A phenylalanine on one of the target's helices lies at the heart of this binding site, with a threonine and two asparagines nearby and several loops around them. The target is a bacterial limonene-1,2-epoxide hydrolase domain-containing protein, and its partner is a 75-residue helical minibinder.

Target sequence: MESPIEVVRRFCAAWSNNIGAAELAAFFTDDAVYHNIPLAPVTGRDAIANNIATFIRPGAPGIESIEFRVINIAANGPVVMTERVDAFKLPHKSFELPVMGVFEVRNGKISAWRDYFDMNQFTSRMG

Starting binder: SELIRRQSEAAEKAADEAVADGDDVEGRYKKVVAAQMAAAEKYKREQGLSGEEIEDKVYDIIAMNIFLLANKLPQ

Structure prediction before any mutation:
Amino acid sequence: MESPIEVVRRFCAAWSNNIGAAELAAFFTDDAVYHNIPLAPVTGRDAIANNIATFIRPGAPGIESIEFRVINIAANGPVVMTERVDAFKLPHKSFELPVMGVFEVRNGKISAWRDYFDMNQFTSRMG
Amino acid sequence: SELIRRQSEAAEKAADEAVADGDDVEGRYKKVVAAQMAAAEKYKREQGLSGEEIEDKVYDIIAMNIFLLANKLPQ
């Protein structure tokens, strides 16, 4: 069984490889909570898959891909923290966003994922 | 920016309407995209703007709003 830190490392790499919403959602427990802290949380693996499929849209209007560039990673048992710079690729521009992620891992799956970032940085770099 | 405001207001209204109408995820996404395109077209006509430069910004703003509203759309 992968350690919590290995699970999260593989998850970040999967984002960077743009493997698709269903494949990303398979990293989660069925009751998982995905929470971009400035927004409302999304609960349940199916809802998480639908959420990701909604905003990652290669070849269509939306975000084409997000590369997770992990700067630092640390674990305290089942809790994994990542310091990242996420690189967003849009149809006609790219931008980067500093993000702190906290993950809880249960039985080799992510049961909670909280991303902390500055919403004003996000909106100003998008627009 | 005025373009961002118009597209964002249109996106939010379309998202709320699509949820109320019971559309599936793809239908909700398409309505939100279409509403933003319509708002951007009206803005372009009012400003007499070039489609090439503004069009890139239109699509980037679409991407932003889809991300921000994605929590509403799967519901």
């Amino acid at each position: 069984m992968e350690s919590p830190i290995e699970v999260v490392r593989r998850f970040c790499a999967a984002w960077s490889n743009n493997i698709g919403a269903a494949e990303l959602a398979a990293f989660f427990t069925d009751d998982a909570v995905y929470h971009n802290i400035p927004l409302a949380p999304v609960t349940g693996r199916d809802a998480i898959a639908n959420n990701i499929a909604t905003f990652i849209r290669p070849g269509a209007p939306g975000i084409e891909s997000i590369e997770f560039r992990v700067i630092n990673i640390a674990a305290n048992g089942p809790v994994v923290m990542t310091e990242r710079v996420d690189a967003f690729k849009l149809p006609h521009k790219s931008f980067e966003l500093p993000v702190m992620g906290v993950f809880e891992v249960r039985n080799g799956k992510i049961s909670a994922w909280r991303d902390y970032f500055d919403m004003n940085q996000f909106t100003s770099r998008m627009g | 920016s005025e373009l961002i405001r118009r597209q964002s207001e249109a996106a939010e209204k379309a998202a709320d309407e699509a949820v109320a109408d019971g559309d599936d995820v793809e239908g909700r996404y398409k309505k939100v995209v279409a509403a933003q395109m319509a708002a951007a077209e009206k803005y372009k006509r009012e400003q007499g703007l070039s489609g090439e430069e503004i069009e890139d910004k239109v699509y980037d703003i679409i991407a932003m709003n889809i991300f921000l509203l994605a929590n509403k759309l799967p519901q």

Every structure and outcome here is predicted by computer; none is measured. Mutations are always in the binder, and each mutant is built from and compared with the incumbent, the best design so far.

## Mutant 1: Y29E

What does Y29E do in binder helix 2, where Tyr29 lies against target Arg57 and hydrogen-bonds to the backbone of target Pro61?

Predicted affinity is much lower, and the starting design stays. Glu29 forms a salt bridge with target Arg57 and a hydrogen bond with target Thr54, but the backbone bond is gone. Binder Glu26 also loses its bridge to Arg57, and binder Val33 leaves Pro61. The new charge pair probably displaces an existing one while the hold on the loop loosens.

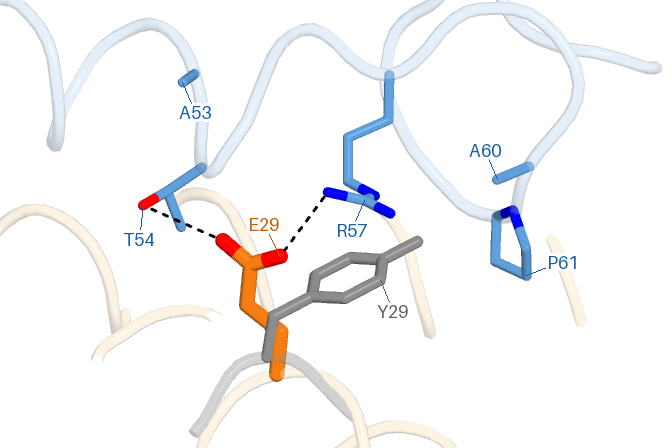
Y29E, with the old side chain gray, the new one orange, and target residues including Thr54, Arg57 and Pro61 blue. These views use one predicted model apiece and draw its polar contacts as dashes; the description keeps to bonds found in a majority of the models.

## Mutant 2: D60L

In binder helix 3, Asp60 touches target Leu90 and Lys93 and hydrogen-bonds to the backbone of target His92. How does D60L compare?

It ranks about the same and is not kept. Leu60 gives up the hydrogen bond, retains the other contacts and reaches target Met126. Added nonpolar contact may offset the lost bond.

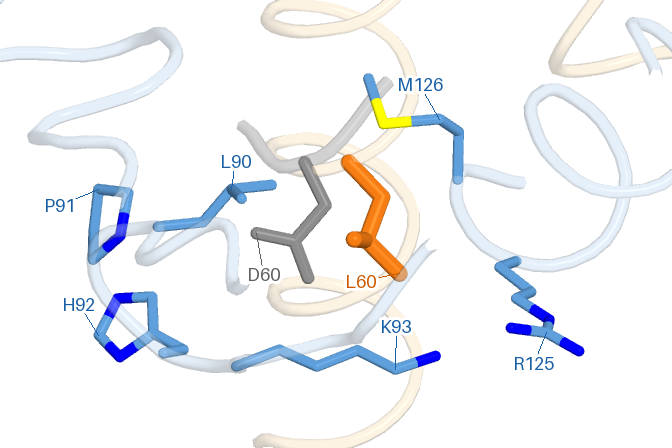
D60L beside target Leu90, His92, Lys93 and Met126.

## Mutant 3: Y29I and A70L

Binder Tyr29 meets target Arg57 and Pro61, while Ala70, in binder helix 3, touches target Thr54 and Phe55 and bonds through its backbone to target Asn51. What follows from Y29I with A70L?

The pair is computed to be strongly unfavorable and is dropped. Ile29 keeps only the Arg57 contact, and Leu70 meets target Leu39, Asn51 and Phe55. Both positions lose a hydrogen bond, so either could be responsible.

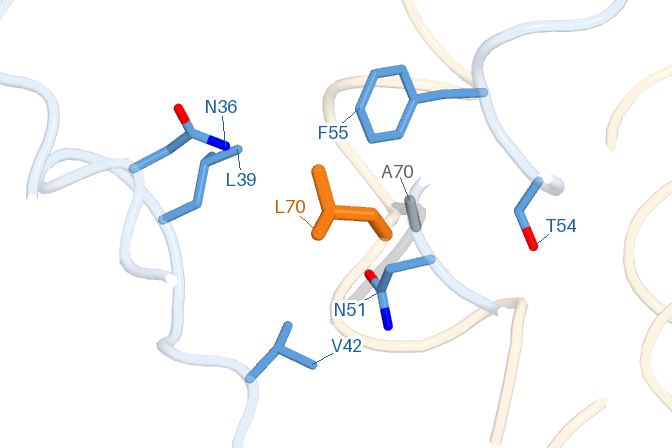
A70L among target Leu39, Asn51, Thr54 and Phe55.

## Mutant 4: N71P

At the end of binder helix 3, Asn71 hydrogen-bonds to target Asn51 and the backbone of target Ala40. How does N71P fare?

Predicted affinity is higher, and this mutant becomes the incumbent. Pro71 rests against target Leu39, Ala40 and Val42. Its nonpolar ring probably suits that loop better than an amide does, and proline tends to be less disruptive at a helix end than in the middle.

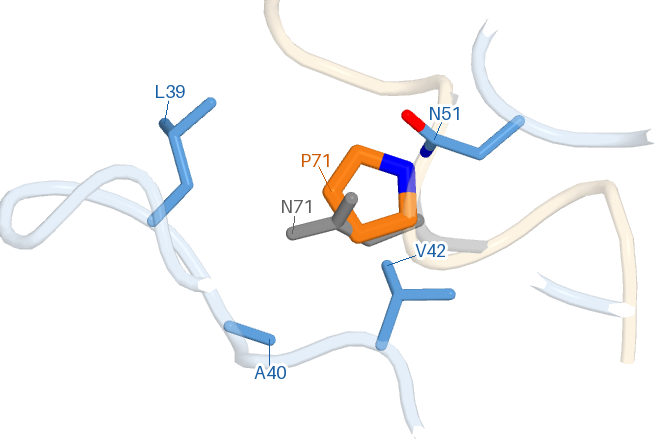
N71P with target Leu39, Ala40, Val42 and Asn51.

## Mutant 5: F67H

What is the effect of F67H, given that Phe67 in binder helix 3 nestles among target Leu39, Phe55, Ile63 and Phe122?

The predicted effect is strongly negative, so Phe67 stays. His67 touches only Leu39, and binder Pro74 parts from target Asn50. The smaller, polar ring seems a poor match for this hydrophobic pocket.

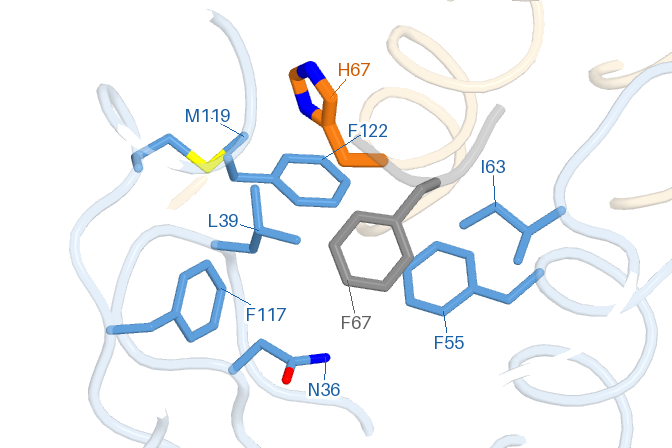
F67H amid target Leu39, Phe55, Ile63 and Phe122.

## Mutant 6: D56N and F67Q

Asp56, in binder helix 3, touches and hydrogen-bonds to target His92, and binder Phe67 occupies the hydrophobic pocket. Where do D56N and F67Q together rank?

They rank worse, and neither is kept. Asn56 still touches His92 but without the bond. Gln67 reaches target Phe55, Ile63 and Phe122 but not Leu39. Burying a polar amide is a likely cost, though the lost bond may contribute.

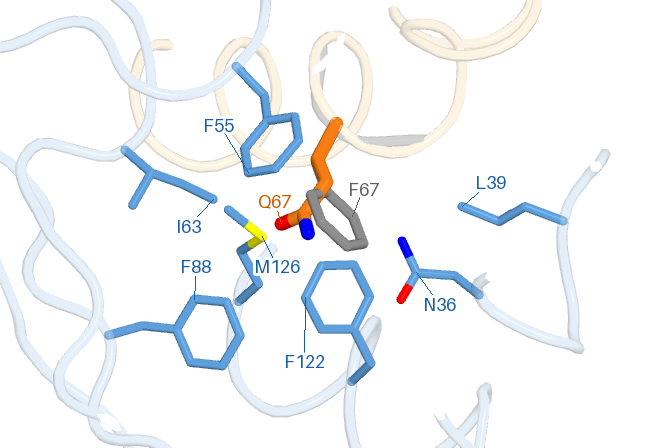
F67Q with target Leu39, Phe55, Ile63 and Phe122.

## Mutant 7: I4K and I66L

Ile4, in binder helix 1, touches target Gly127, and Ile66, in helix 3, lies on target Thr54 and Phe55. What happens with I4K and I66L?

This mutant is superior by the score, and both mutations carry forward. Lys4 adds a hydrogen bond to the backbone of target Thr123, Leu66 keeps only Phe55, and binder Asp60 gains a salt bridge with target Lys93. The new polar links may help, but neither mutation can be credited alone.

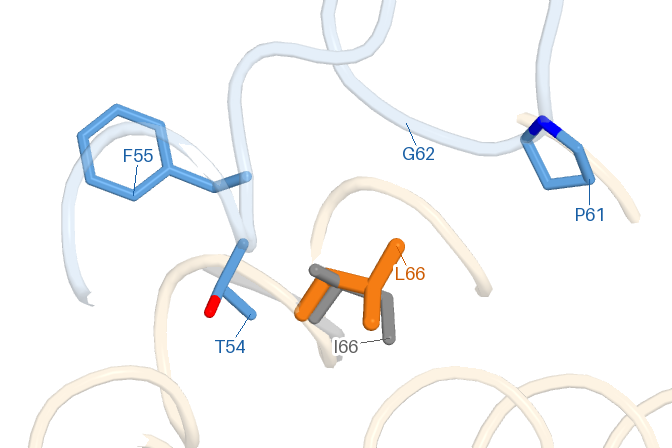
I66L near target Thr54, Phe55, Pro61 and Gly62.

## Mutant 8: K4Y and Y59V

How do K4Y and Y59V fare, when binder Lys4 meets target Thr123 and Gly127, and Tyr59 in binder helix 3 leans on target Pro61?

Predicted affinity is essentially unchanged, and the incumbent stands. Tyr4 touches target Met126, and Val59 touches target Pro91 and His92. Binder Asp60 exchanges its salt bridge for hydrogen bonds to the backbone of target His92 and Lys93, so gains and losses may cancel.

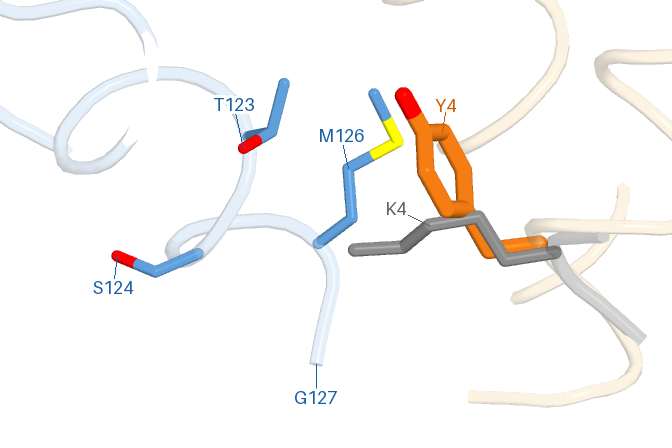
K4Y beside target Thr123, Met126 and Gly127.

## Mutant 9: Y59F

Y59F removes the hydroxyl from binder Tyr59, which rests on target Pro61. Does that matter?

The predicted effect is neutral, and Tyr59 is retained. Phe59 makes the same contact, suggesting that the hydroxyl adds little.

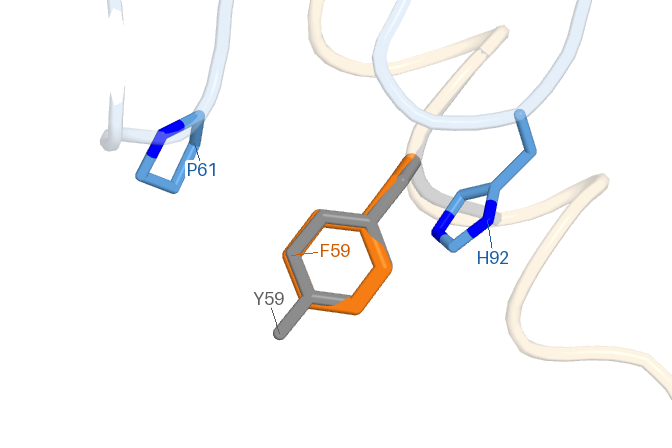
Y59F with target Pro61 and His92.

## Mutant 10: A70L

Binder Ala70 now sits against target Asn51 and Thr54, its backbone hydrogen-bonded to Asn51. What does A70L do by itself?

It ranks far worse and is discarded. Leu70 touches target Asn51 and Phe55 but loses the backbone bond, and binder Pro71 comes off target Val42. The bulkier side chain probably prevents this end of the helix from seating closely.

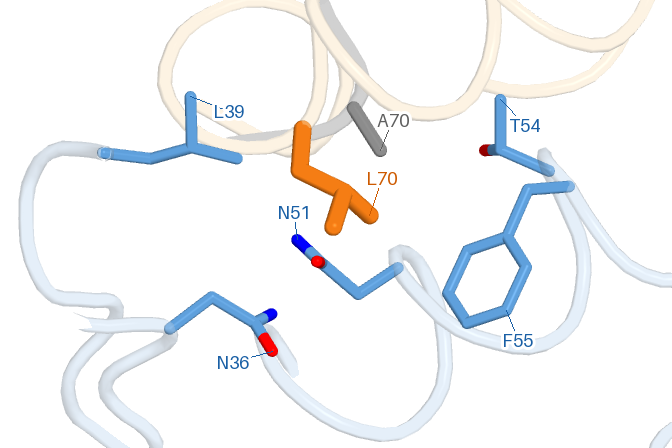
A70L facing target Asn51, Thr54 and Phe55.

## Mutant 11: E26A and L66S

Glu26, in binder helix 2, pairs with target Arg57, and binder Leu66 covers target Phe55. What comes of E26A with L66S?

Predicted affinity is far lower, so both are set aside. Ala26 has no lasting contact, Ser66 still touches Phe55, and binder Val33 and Asp60 lose target Pro61 and Leu90, respectively. A small polar serine likely covers the aromatic ring poorly, though its effect is not separated from that of E26A.

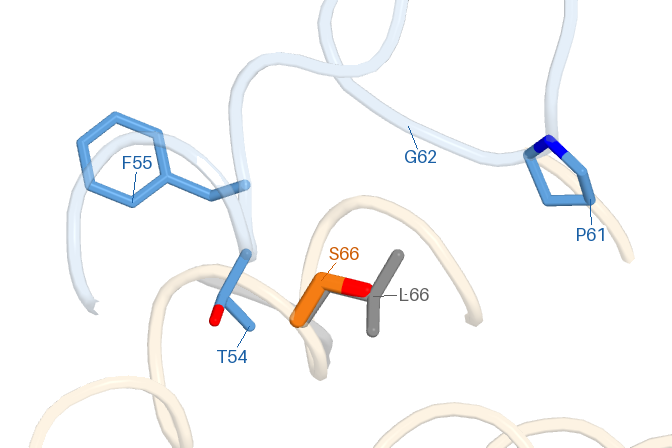
L66S near target Thr54, Phe55 and Pro61.

## Mutant 12: Y29Q and F67M

What if Y29Q and F67M replace both the binder tyrosine at target Arg57 and Pro61 and the binder phenylalanine in the hydrophobic pocket?

The result is inferior by the score and is not kept. Gln29 turns to bond with target Thr54, and binder Glu26 loses its salt bridge. Met67 retains target Phe55 and Phe122 and adds Phe88, but misses Leu39 and Ile63. Flexible chains may fit these places less well than the rings do.

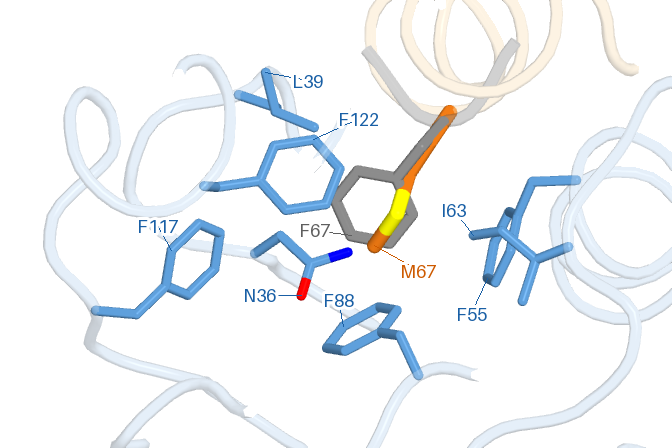
F67M among target Phe55, Ile63, Phe88 and Phe122.

## Mutant 13: E26W and D60W

Binder Glu26 forms a salt bridge with target Arg57, and binder Asp60 forms one with target Lys93 while touching Leu90. How do E26W and D60W compare?

They are computed to be highly unfavorable, and the incumbent remains. The prediction cannot place this mutant reliably, so no contacts are available to explain the result.

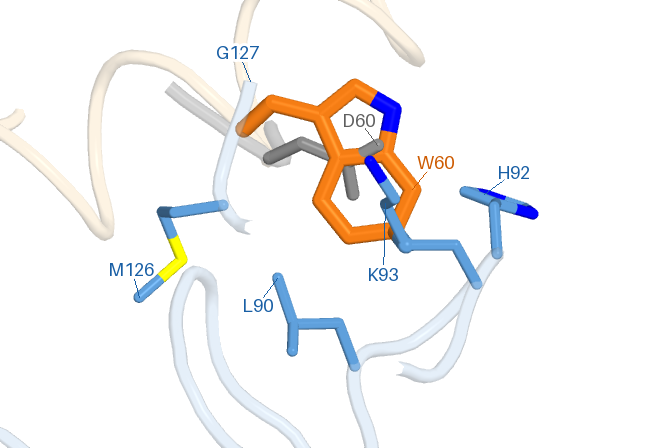
D60W with target Leu90, His92, Lys93 and Met126.

## Mutant 14: R28F and D56K

Arg28, in binder helix 2, has no consistent partner on the target, while binder Asp56 touches target His92. What do R28F and D56K bring?

The predicted effect is positive, and both join the incumbent. Phe28 lies on target Thr54, and Lys56 stays against His92. Binder Leu68, Leu73 and Gln75 gain contacts with target Leu39, Asn50 and Pro41, respectively, although binder Ala70 loses its backbone bond. A broader interface may explain the gain, which belongs to the pair.

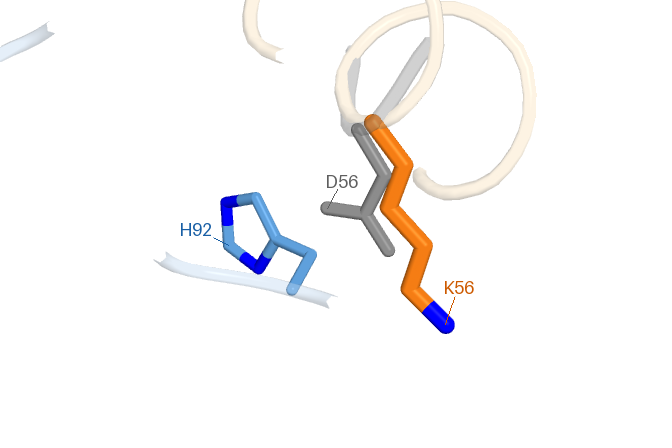
D56K beside target His92.

## Mutant 15: E26K

How does E26K, a charge reversal, affect a binder whose Glu26 pairs with target Arg57?

The ranking barely moves, and Glu26 stays. Lys26 makes no persistent contact, so the salt bridge appears dispensable. This hints that L66S is the costlier part of mutant 11.

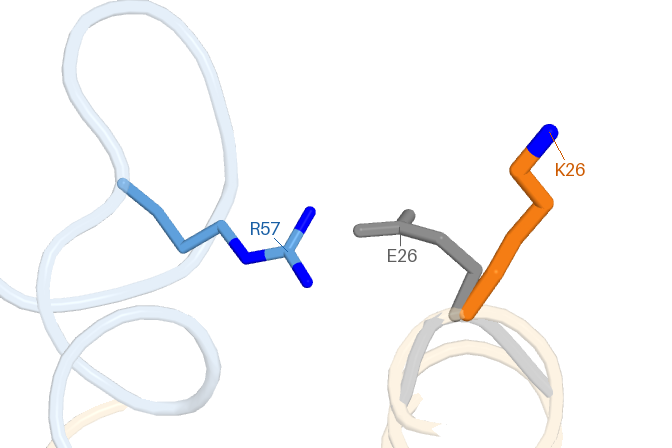
E26K with target Arg57.

## Mutant 16: K56E and A70S

Binder Lys56 touches target His92, and binder Ala70 touches target Asn51 and Thr54. Where does K56E with A70S land?

It is about level by the score and is not adopted. Glu56 keeps the His92 contact, while Ser70 hydrogen-bonds to Asn51 and still touches Thr54. Unless the effects cancel, charge matters little at position 56 and serine is small enough for position 70.

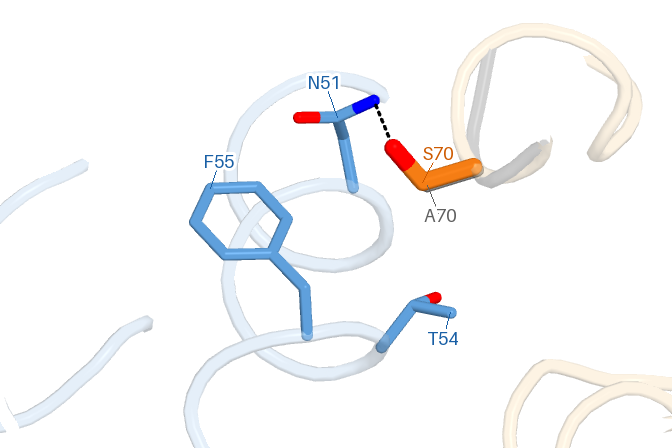
A70S next to target Asn51, Thr54 and Phe55.

## Mutant 17: I62L and L66I

In binder helix 3, Ile62 only grazes target Pro61, and Leu66 rests on target Phe55. What do the isomer swaps I62L and L66I do?

Predicted affinity stays about the same, and neither is kept. Leu62 settles on Pro61 as binder Val33 leaves it, and Ile66 touches target Thr54 as well as Phe55. Similar nonpolar side chains seem simply to redistribute the contacts.

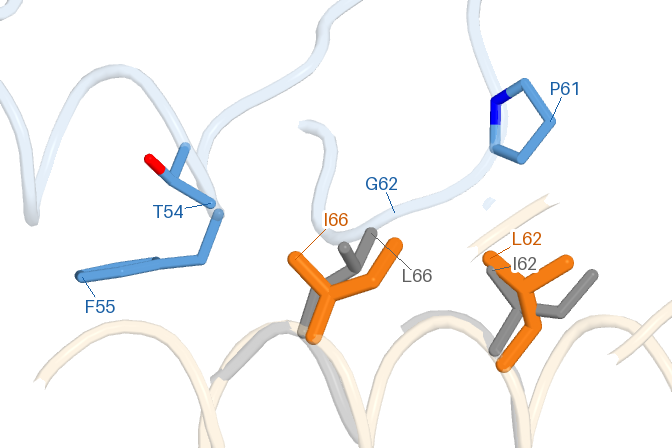
L66I and I62L near target Thr54, Phe55 and Pro61.

## Mutant 18: Q36M

Gln36, in binder helix 2, makes no regular contact with the target. How does Q36M rank?

It is computed to be neutral and is left out. Met36 finds no partner on the target either, which probably explains the result.

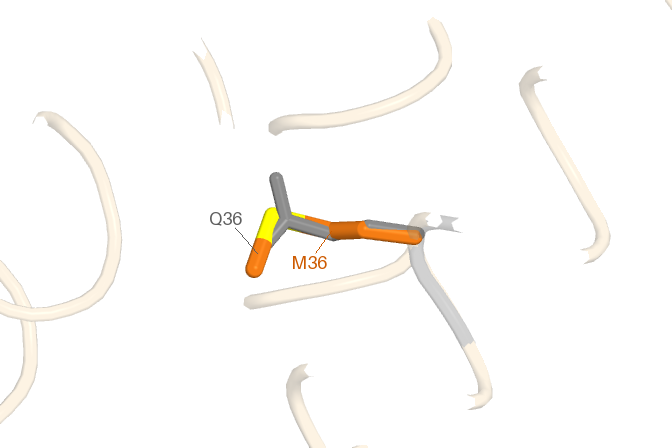
Q36M, with no target residue close enough to be drawn.

## Mutant 19: D60N and A63K

Binder Asp60 touches target Leu90 and pairs with target Lys93, while Ala63, a turn along the same helix, sits against target Gly62. What results from D60N with A63K?

The mutant ranks much worse and is dropped. Asn60 touches only target Gly127. Lys63 extends to target Leu90, Pro91 and Met126, and binder Phe67 loses target Ile63. A long, charged side chain may crowd this largely nonpolar spot, although D60N could share the blame.

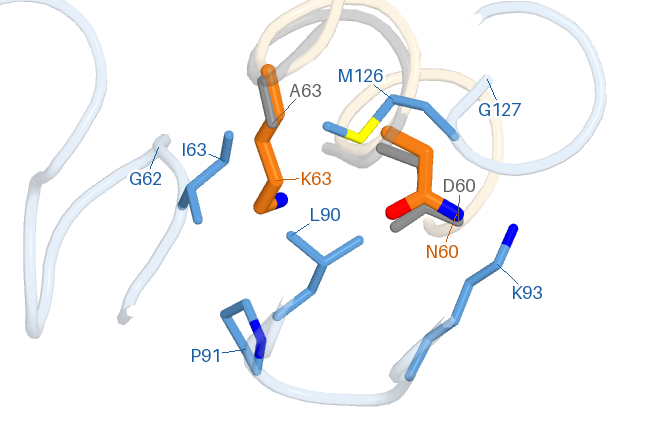
A63K and D60N among target Gly62, Ile63, Leu90, Lys93 and Met126.

## The best design

Mutant 14 is the best overall. It carries I4K, R28F, D56K, I66L and N71P, its predicted affinity is far higher than that of the start, and its interface is modelled with confidence.

Final binder: SELKRRQSEAAEKAADEAVADGDDVEGFYKKVVAAQMAAAEKYKREQGLSGEEIEKKVYDIIAMNLFLLAPKLPQ

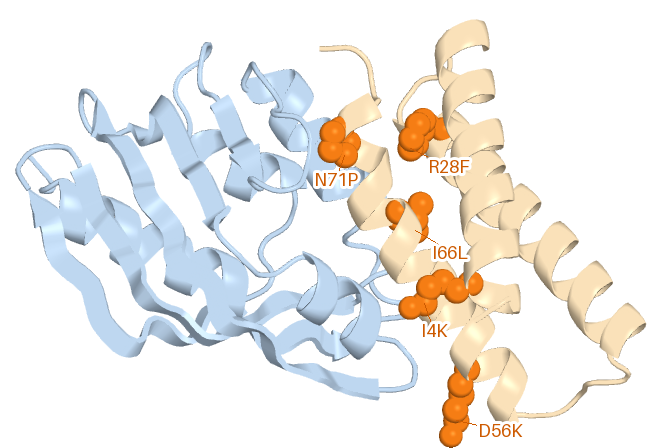
The whole final complex, with the target pale blue, the binder pale orange and side chains that differ from the start as orange spheres.

## What this target wants

The predictions favor a largely nonpolar face on binder helix 3, laid across target Phe55. Binder position 67 does best with phenylalanine, reaching target Leu39, Phe55, Ile63 and Phe122. Beside it, they favor leucine or isoleucine at 66, a small residue at 70, and proline at 71 against target Leu39, Ala40 and Val42. In binder helix 2, they favor Tyr29 spanning target Arg57 and Pro61.

Binder Lys4, Phe28 and Lys56 belong to favorable pairs, but their individual worth is unresolved. Binder positions 26, 36, 59 and 60 each accept a single mutation with little predicted effect.

The predictions argue against polar side chains at 67, bulk at 70 and replacing Tyr29. On the weaker evidence of paired mutations, they also discourage serine at 66, lysine at 63 and tryptophans at 26 and 60.